Designing a minibinder for a bacterial O-acetyl-ADP-ribose deacetylase

The target is the bacterial O-acetyl-ADP-ribose deacetylase: MFHIVKGDITQCPVDGIVNAANPSLLGGGGVDGAIHKAAGPGLLEECKKLAGCPTGQARITDGYQLKAKKVIHTVGPIYQDGLHREADLLRSAYQSSLELAREYGLKTLAFPLISGGVYGYPLQECMAIAIENLQAAEKDFQDIYLVLFTEDLKEMALRIQKDGEER

The starting binder is: QDAFQEMYEFMVRLYDENHDDPRYGDAQNFAWYLFEKHDGGISRADLHRELRAFFKEHGMDLEALDRVYRQ

A model of the two together, with the target as the first chain:
């Protein structure tokens, strides 16, 4: 089942949470910083062994001190003008994450809004891409959560989901 | 590929010298933005020049950046 919720992804008791990472995988601000802080220092040490992750790809690590068992680190594009294959790269980040989740037998997943923060992706567009990819994957998992930080983002996501369903 | 690996190794050194600065996250994002904007083709000299300007503009430690380039 696909769910849109307001919450803190670092507290999700799921098989895997997805981290909106940068290509170095060495942490950052936003959800990335929060995940590293909650997981403890072991997460960074494992990430250093991965030697980075190109935009549109994903890597998997242990969850360490998180309630989640695993972390899937994925890198969405930094938005420029929409003419540098940003939508393709963002879709690739979702699909790469979902494929790792299938490979590792994860049944419950939580996703942030990838690229929608400091990476500057226009919110309606990146939200629509998130919903499209996660809803299409719903049959493969027990539960998939899109975890949004604010009520305003949740309301936007619910409107976009409803509009897509009305066709 | 060689360009991504070289950039990753640079970013590890940048992290090691600068991660305690509260503005490091913005500098890291700017560095990766420059790399992506140039399809990985930004020269070491051009990257240094742009990062040095960013550090100066934001009041970051220029010697910490210069140490990265001496390695």
């Amino acid at each position: 089942m696909f769910h849109i919720v307001k919450g803190d992804i670092t507290q999700c008791p799921v098989d895997g949470i997805v981290n909106a990472a940068n290509p170095s995988l060495l942490g950052g601000g936003g959800v990335d910083g929060a995940i590293h802080k909650a997981a403890g220092p072991g997460l960074l040490e494992e990430c250093k062994k991965l030697a980075g992750c190109p935009t549109g790809q994903a890597r998997i690590t242990d969850g360490y001190q998180l309630k989640a068992k695993k972390v899937i680190h994925t890198v969405g594009p930094i938005y420029q003008d929409g003419l540098h294959r940003e939508a393709d790269l963002l879709r690739s980040a979702y699909q790469s994450s979902l494929e790792l989740a299938r490979e590792y037998g994860l049944k419950t997943l939580a996703f942030p809004l990838i690229s929608g923060g400091v990476y500057g992706y226009p919110l309606q567009e990146c939200m629509a891409i998130a919903i499209e990819n996660l809803q299409a994957a719903e049959k493969d998992f027990q539960d998939i959560y899109l975890v949004l930080f604010t009520e305003d983002l949740k309301e936007m996501a619910l409107r976009i989901q409803k509009d897509g369903e009305e066709r | 590929q060689d360009a991504f690996q070289e950039m990753y190794e640079f970013m590890v050194r940048l992290y090691d010298e600068n991660h305690d600065d509260p503005r490091y996250g913005d500098a890291q994002n700017f560095a990766w933005y420059l790399f992506e904007k140039h399809d990985g083709g930004i020269s070491r000299a051009d990257l240094h020049r742009e990062l040095r300007a960013f550090f100066k503009e934001h009041g970051m430690d220029l010697e910490a950046l210069d140490r990265v380039y001496r390695q």

All structures and binding effects here come from computed models of the complex, not from measurement.

1. The starting binder is the first template, meaning the best design so far. This variant changes L to F at position 14, K to A at position 37 and D to E at position 39. K37 grazes the target's Q80, while L14 and D39 make no lasting target contact. Are these mutations predicted to favour binding? Result: Yes, they are favourable, and the variant becomes the template. A37 still grazes Q80, F14 and E39 stay clear of the target, and the binder's Q28 loses a hydrogen bond to the backbone of target G27. The contacts do not explain the gain or single out a mutation.

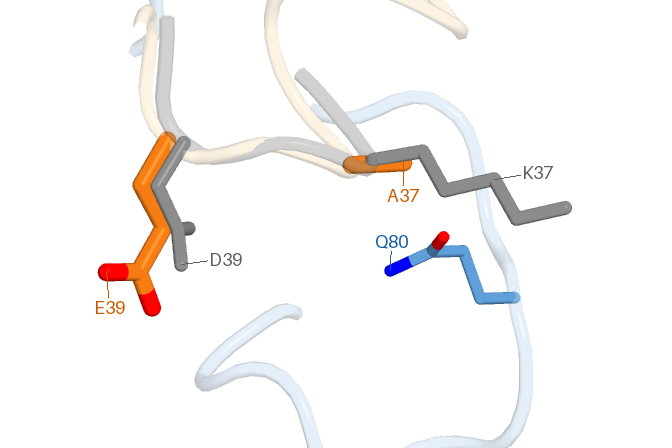
K to A at position 37 and D to E at position 39 near target Q80, with old side chains gray, new ones orange and target residues blue. Each close-up shows one of several predicted models, with close polar atoms joined by dashes; the discussion ignores those that don't recur across predictions.

2. Changing A to K at position 37 restores the original lysine where alanine only brushes target Q80. Is predicted binding diminished? Result: No, it is about the same, and the template stays. K37 packs against Q80 and the binder's W32 gains contact with target N22, but the binder's Y33 lets go of Q80. One contact may simply replace another, and alanine alone seems unlikely to explain the earlier gain.

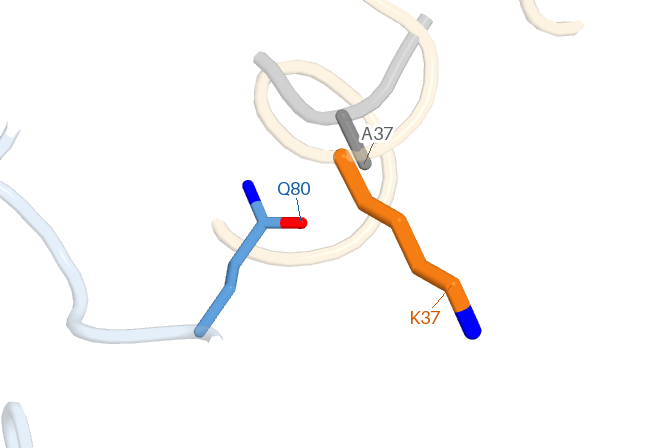
A to K at position 37, beside target Q80.

3. The mutation is N to D at position 29, in helix 2, where asparagine lightly touches target N22, I78, V118 and Y119. Is the variant expected to bind more tightly than the template? Result: No, less tightly, so it is set aside. D29 hydrogen-bonds to target N22 and the backbone of G29, and the binder's Q28 and W32 gain contacts too. However, its F4 loses target C53 and its Y33 loses Q80. Placing a charge beside a partly hydrophobic surface may cost more than the new bonds return.

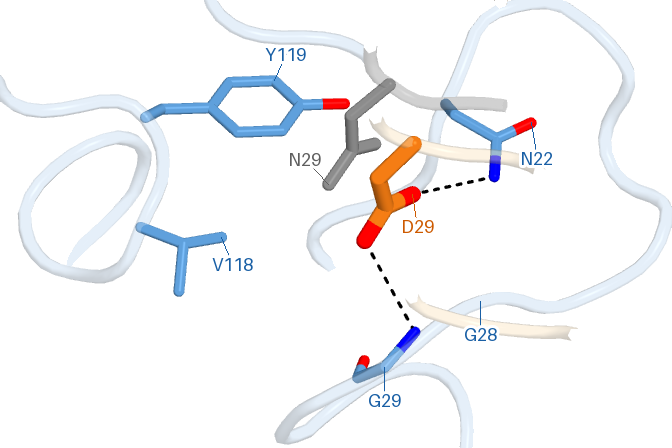
N to D at position 29, with target N22, G28, G29, V118 and Y119.

4. This variant changes F to R at position 4, Y to M at position 8 and Y to D at position 33. F4 packs against target P23, G52, C53 and P54. Y8 lies against S24, A51 and G52 and hydrogen-bonds to the backbone of K48, while Y33 rests on I78 and Q80. Is the combination favourable in the model? Result: No, it is strongly unfavourable and is dropped. No reliable binding arrangement emerges. Losing the aromatic rings probably removes much of the packing, though their separate shares are unknown.

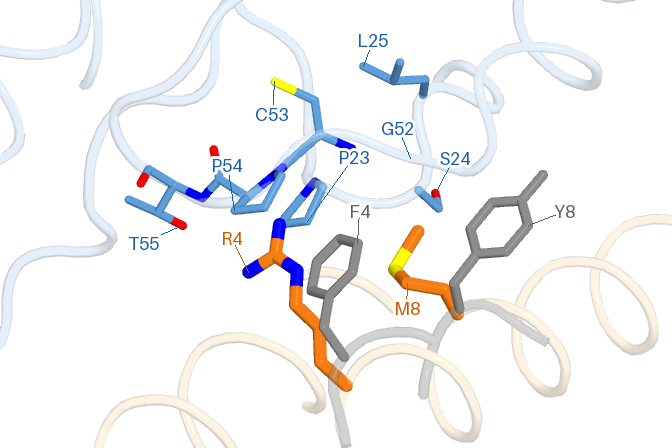
F to R at position 4 and Y to M at position 8, overlaid on the template's pose near target P23, S24 and G52 to T55.

5. The mutations are F to Y at position 4 and Q to K at position 28. F4 sits on target P23 and G52 to P54, and Q28 packs against and hydrogen-bonds to target N22. Is computed binding diminished? Result: Yes, greatly, and the template is kept. The model cannot place the variant with confidence. Tyrosine brings a hydroxyl to a largely nonpolar patch, and lysine can donate hydrogen bonds but, unlike glutamine, cannot accept them. Either could be responsible.

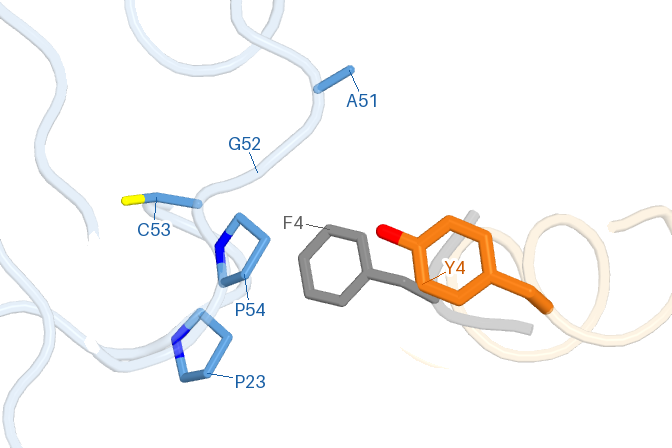
F to Y at position 4, overlaid on the template's pose near target P23 and A51 to P54.

6. Helix 2 receives E to P at position 36 and A to R at position 37. E36 hydrogen-bonds to target T55, and A37 skims Q80. Is tighter binding predicted? Result: No, far weaker binding, and neither mutation is kept. The complex has no dependable pose. Proline is a plausible cause, since it cannot form the side-chain bond and tends to break helices, but arginine is not tested separately.

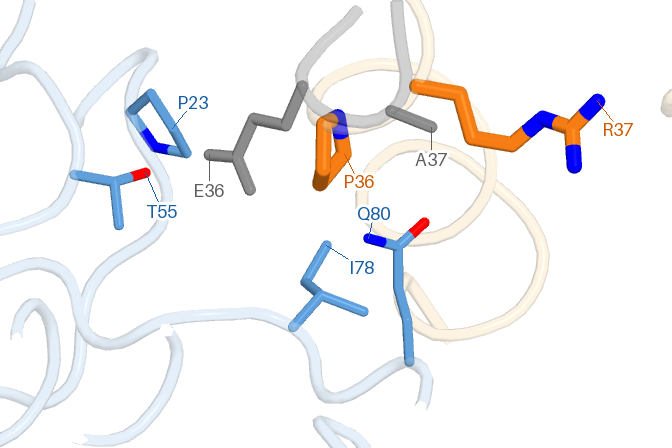
E to P at position 36 and A to R at position 37, overlaid on the template's pose near target P23, T55, I78 and Q80.

7. This variant changes Y to F at position 15 and E to L at position 36. Y15 packs against target L26 and L44, and E36 bonds to T55. Is this a favourable change in the prediction? Result: No, it is very unfavourable, and the template stands. The binder's placement becomes uncertain. Each mutation removes a polar group, so the lost bond to T55, the lost tyrosine hydroxyl or both may matter.

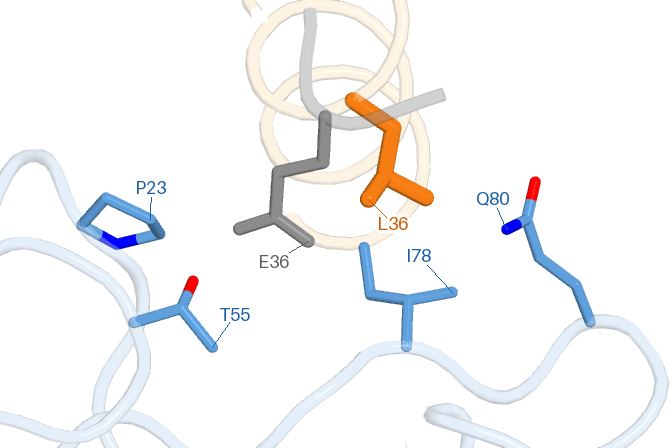
E to L at position 36, overlaid on the template's pose near target P23, T55, I78 and Q80.

8. The mutations are G to D at position 25, in helix 2, and V to L at position 68, in helix 4. Neither old residue has a steady hold on the target. Is modelled binding diminished? Result: No, it is enhanced, and this variant becomes the template. D25 packs against target G28 and hydrogen-bonds to the backbone of G29, although the binder's Y8 loses its bond to K48. Glycine-rich loops expose backbone NH groups that suit a carboxylate, which may explain the gain. L68 makes no target contact but could help through the binder's fold.

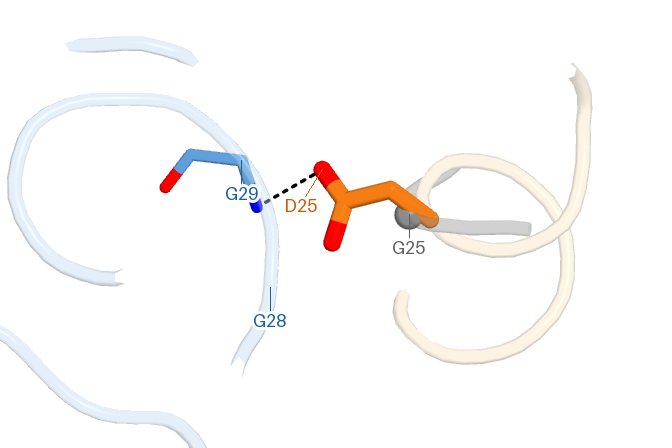
G to D at position 25, beside target G28 and G29.

9. The mutation is Y to H at position 15, where tyrosine now packs against target L26. Is the variant predicted to bind more tightly than the template? Result: No, about as tightly, so tyrosine stays. H15 also packs against L26, and the binder's Y8 regains its bond to the K48 backbone. A smaller polar ring appears able to do the same job.

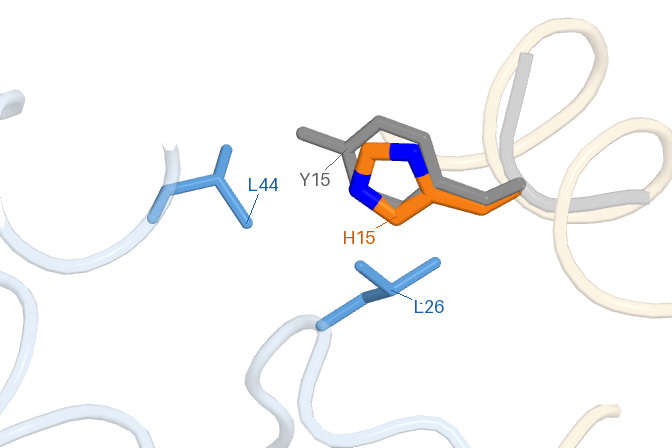
Y to H at position 15, with target L26 and L44.

10. Changing F to L at position 4 replaces the ring that covers target P23, G52, C53 and P54. Is that expected to favour binding? Result: No, it is strongly unfavourable and is not adopted. No convincing complex is predicted. Leucine is also hydrophobic, so shape probably matters: a flat aromatic face can lie against prolines and glycine in a way that a branched chain cannot.

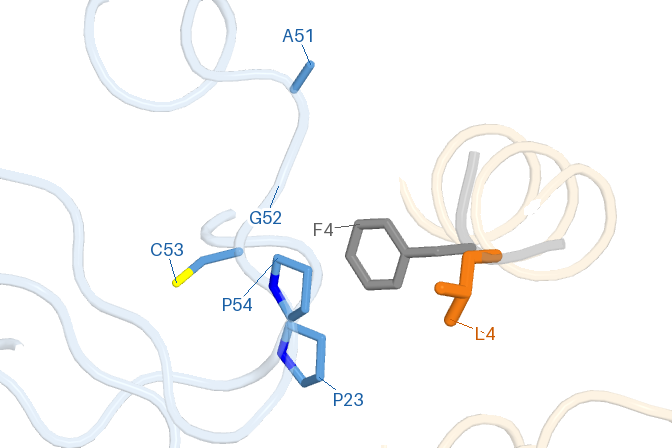
F to L at position 4, overlaid on the template's pose near target P23 and A51 to P54.

11. The mutation is N to S at position 29, where asparagine brushes target I78, V118 and Y119. Is predicted binding diminished? Result: Yes, sharply, and asparagine stays. The model finds no trustworthy pose. With aspartate also faring worse, the site may need both asparagine's length and its neutral amide, though such light contacts hardly account for so large a loss.

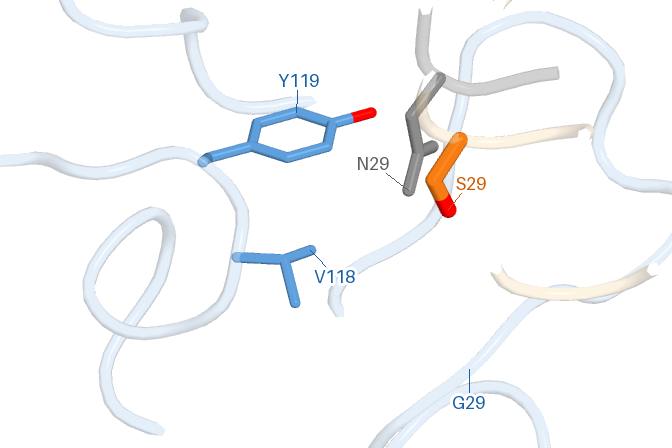
N to S at position 29, with target G29, V118 and Y119.

12. In helix 1, M changes to L at position 11. The methionine just reaches target S24 and L26. Does the model have this variant binding more tightly? Result: No, much less tightly, so the template is unchanged. The binder is no longer reliably positioned. Methionine's flexible, unbranched chain may fit a space that leucine cannot, but its slight target contacts do not establish this.

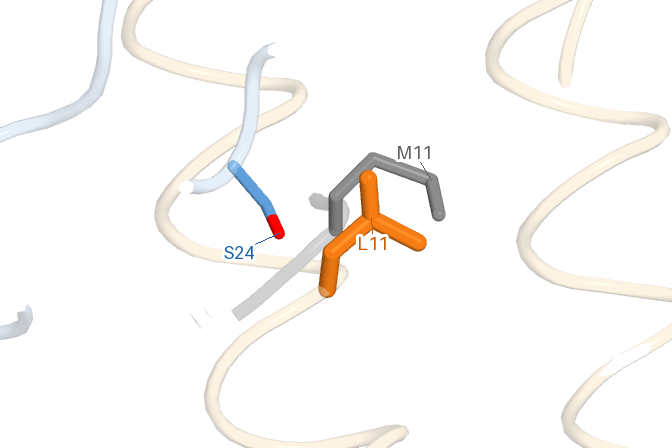
M to L at position 11, near target S24.

13. This variant changes F to S at position 4, W to L at position 32 and E to G at position 36. F4 covers target P23 and G52 to P54, W32 packs against P23 and S24, and E36 touches and hydrogen-bonds to T55. Is the combination predicted to be favourable? Result: No, it is highly unfavourable and is discarded. The binder moves to another surface, where S4 packs against and bonds to target H3, L32 grazes T108, Q142, D143 and Y145, and G36 grazes M1. Shrinking these side chains together probably leaves too little to hold the original site.

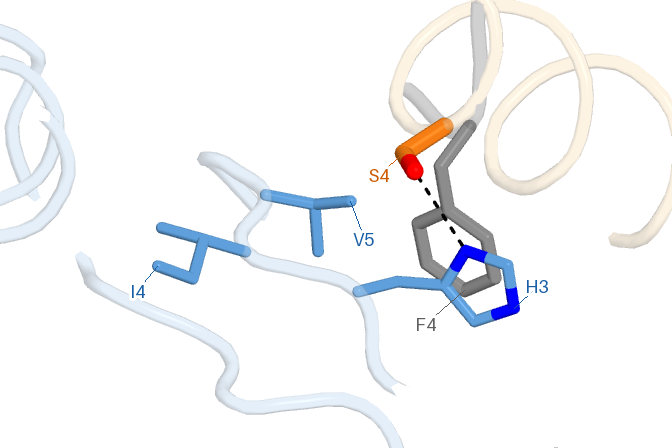
F to S at position 4, with the template overlaid on the variant's pose near target H3, I4 and V5.

14. The mutation is M to Y at position 11, where methionine lightly touches target S24 and L26. Is binding diminished in the prediction? Result: Yes, severely, and methionine is retained. No pose is predicted with confidence. Both a branched chain and a bulky ring fare badly here, which suggests a close fit around methionine, perhaps partly within the binder itself.

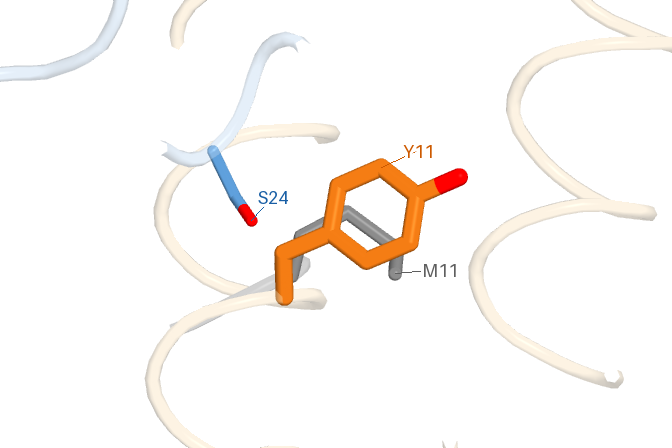
M to Y at position 11, near target S24.

15. The mutations are E to G at position 39, in a loop, and A to E at position 45, in helix 3. Neither old residue makes a lasting target contact. Is the variant expected to bind more tightly? Result: No, about as tightly, and the template remains. The new residues also stay off the target, consistent with the lack of effect.

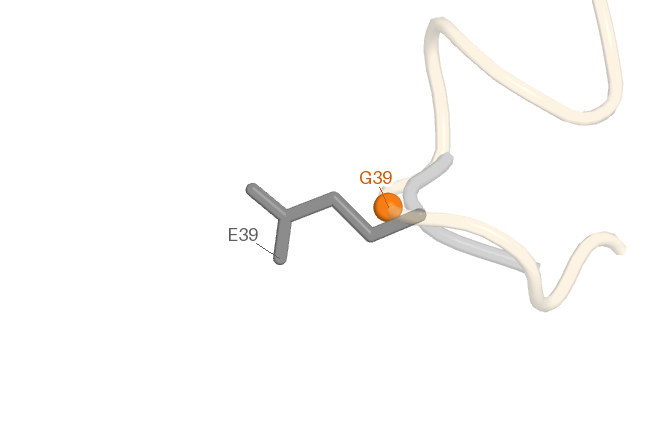
E to G at position 39, with no target residue close enough to draw.

16. This variant changes R to A at position 23, in helix 2, and E to K at position 57, in helix 3. Neither old residue contacts the target steadily. Are these changes favourable in the model? Result: No, they are strongly unfavourable and are left behind. The bound arrangement becomes unreliable. Target contacts offer no explanation, though altered charge interactions within the binder could unsettle its helices.

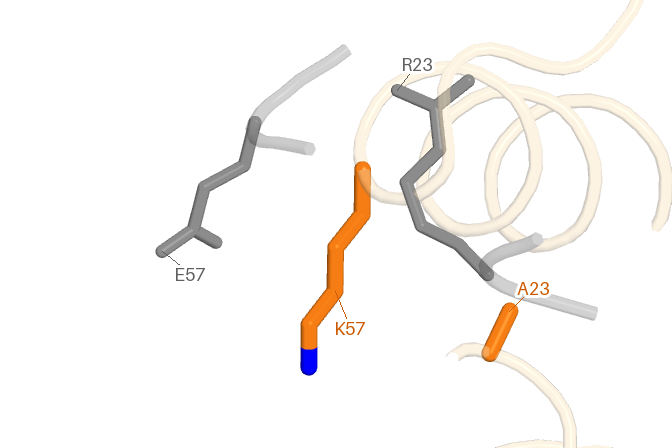
R to A at position 23 and E to K at position 57, with no target residue close enough to draw.

17. The mutation is N to F at position 18, in helix 1, where asparagine has no steady target contact. Is computed binding diminished? Result: No, it is enhanced, and the variant becomes the template. F18 also stays off the target, but the binder's Y8 recovers its hydrogen bond to the K48 backbone. The ring may act indirectly by steadying helix 1. The bond alone is an incomplete explanation, since it also returned with H15 without a gain.

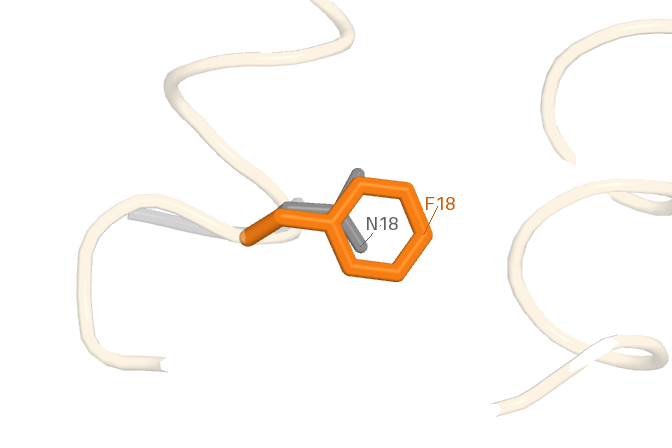
N to F at position 18, with no target residue close enough to draw.

Variant 17 is the best design overall, carrying F14, F18, D25, A37, E39 and L68. Its modelled interface is confident, and it is predicted to bind far better than the starting binder.

Its sequence is: QDAFQEMYEFMVRFYDEFHDDPRYDDAQNFAWYLFEAHEGGISRADLHRELRAFFKEHGMDLEALDRLYRQ

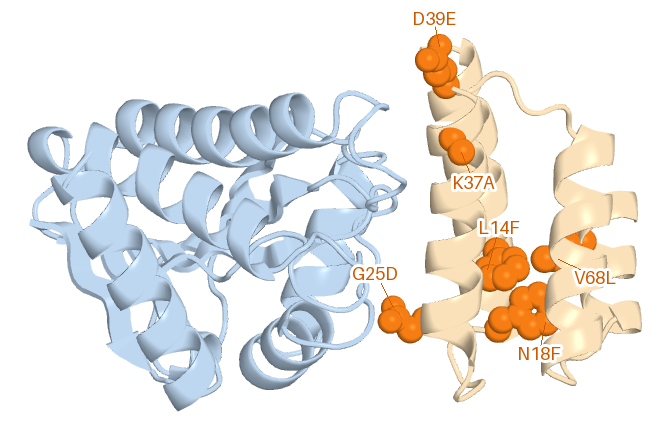
The final complex, with the target pale blue, the binder pale orange and side chains that differ from the start as orange spheres.

Against this target, the predictions favour aromatic side chains laid over its loops. Binder F4 covers target P23 and G52 to P54, and even leucine is a poor substitute. Y8 packs against S24, A51 and G52 and bonds to the K48 backbone, W32 covers P23 and S24, and Y33 meets I78 and Q80, although these residues were changed only in combinations. Position 15 accepts tyrosine or histidine against target L26.

Around those rings, the predictions favour specific polar groups: binder D25 at the target's G28 and G29, Q28 bonded to N22, and E36 against T55, each judged only alongside other mutations. They also favour keeping M11 and N29, despite their light contacts, and placing phenylalanine at position 18, off the interface. Positions 37, 39 and 45 tolerate some variation.

The models argue against stripping the aromatic rings, putting leucine or tyrosine at position 11, putting aspartate or serine at position 29, and pairing A23 with K57. As D29 shows, extra hydrogen bonds do not guarantee better predicted binding.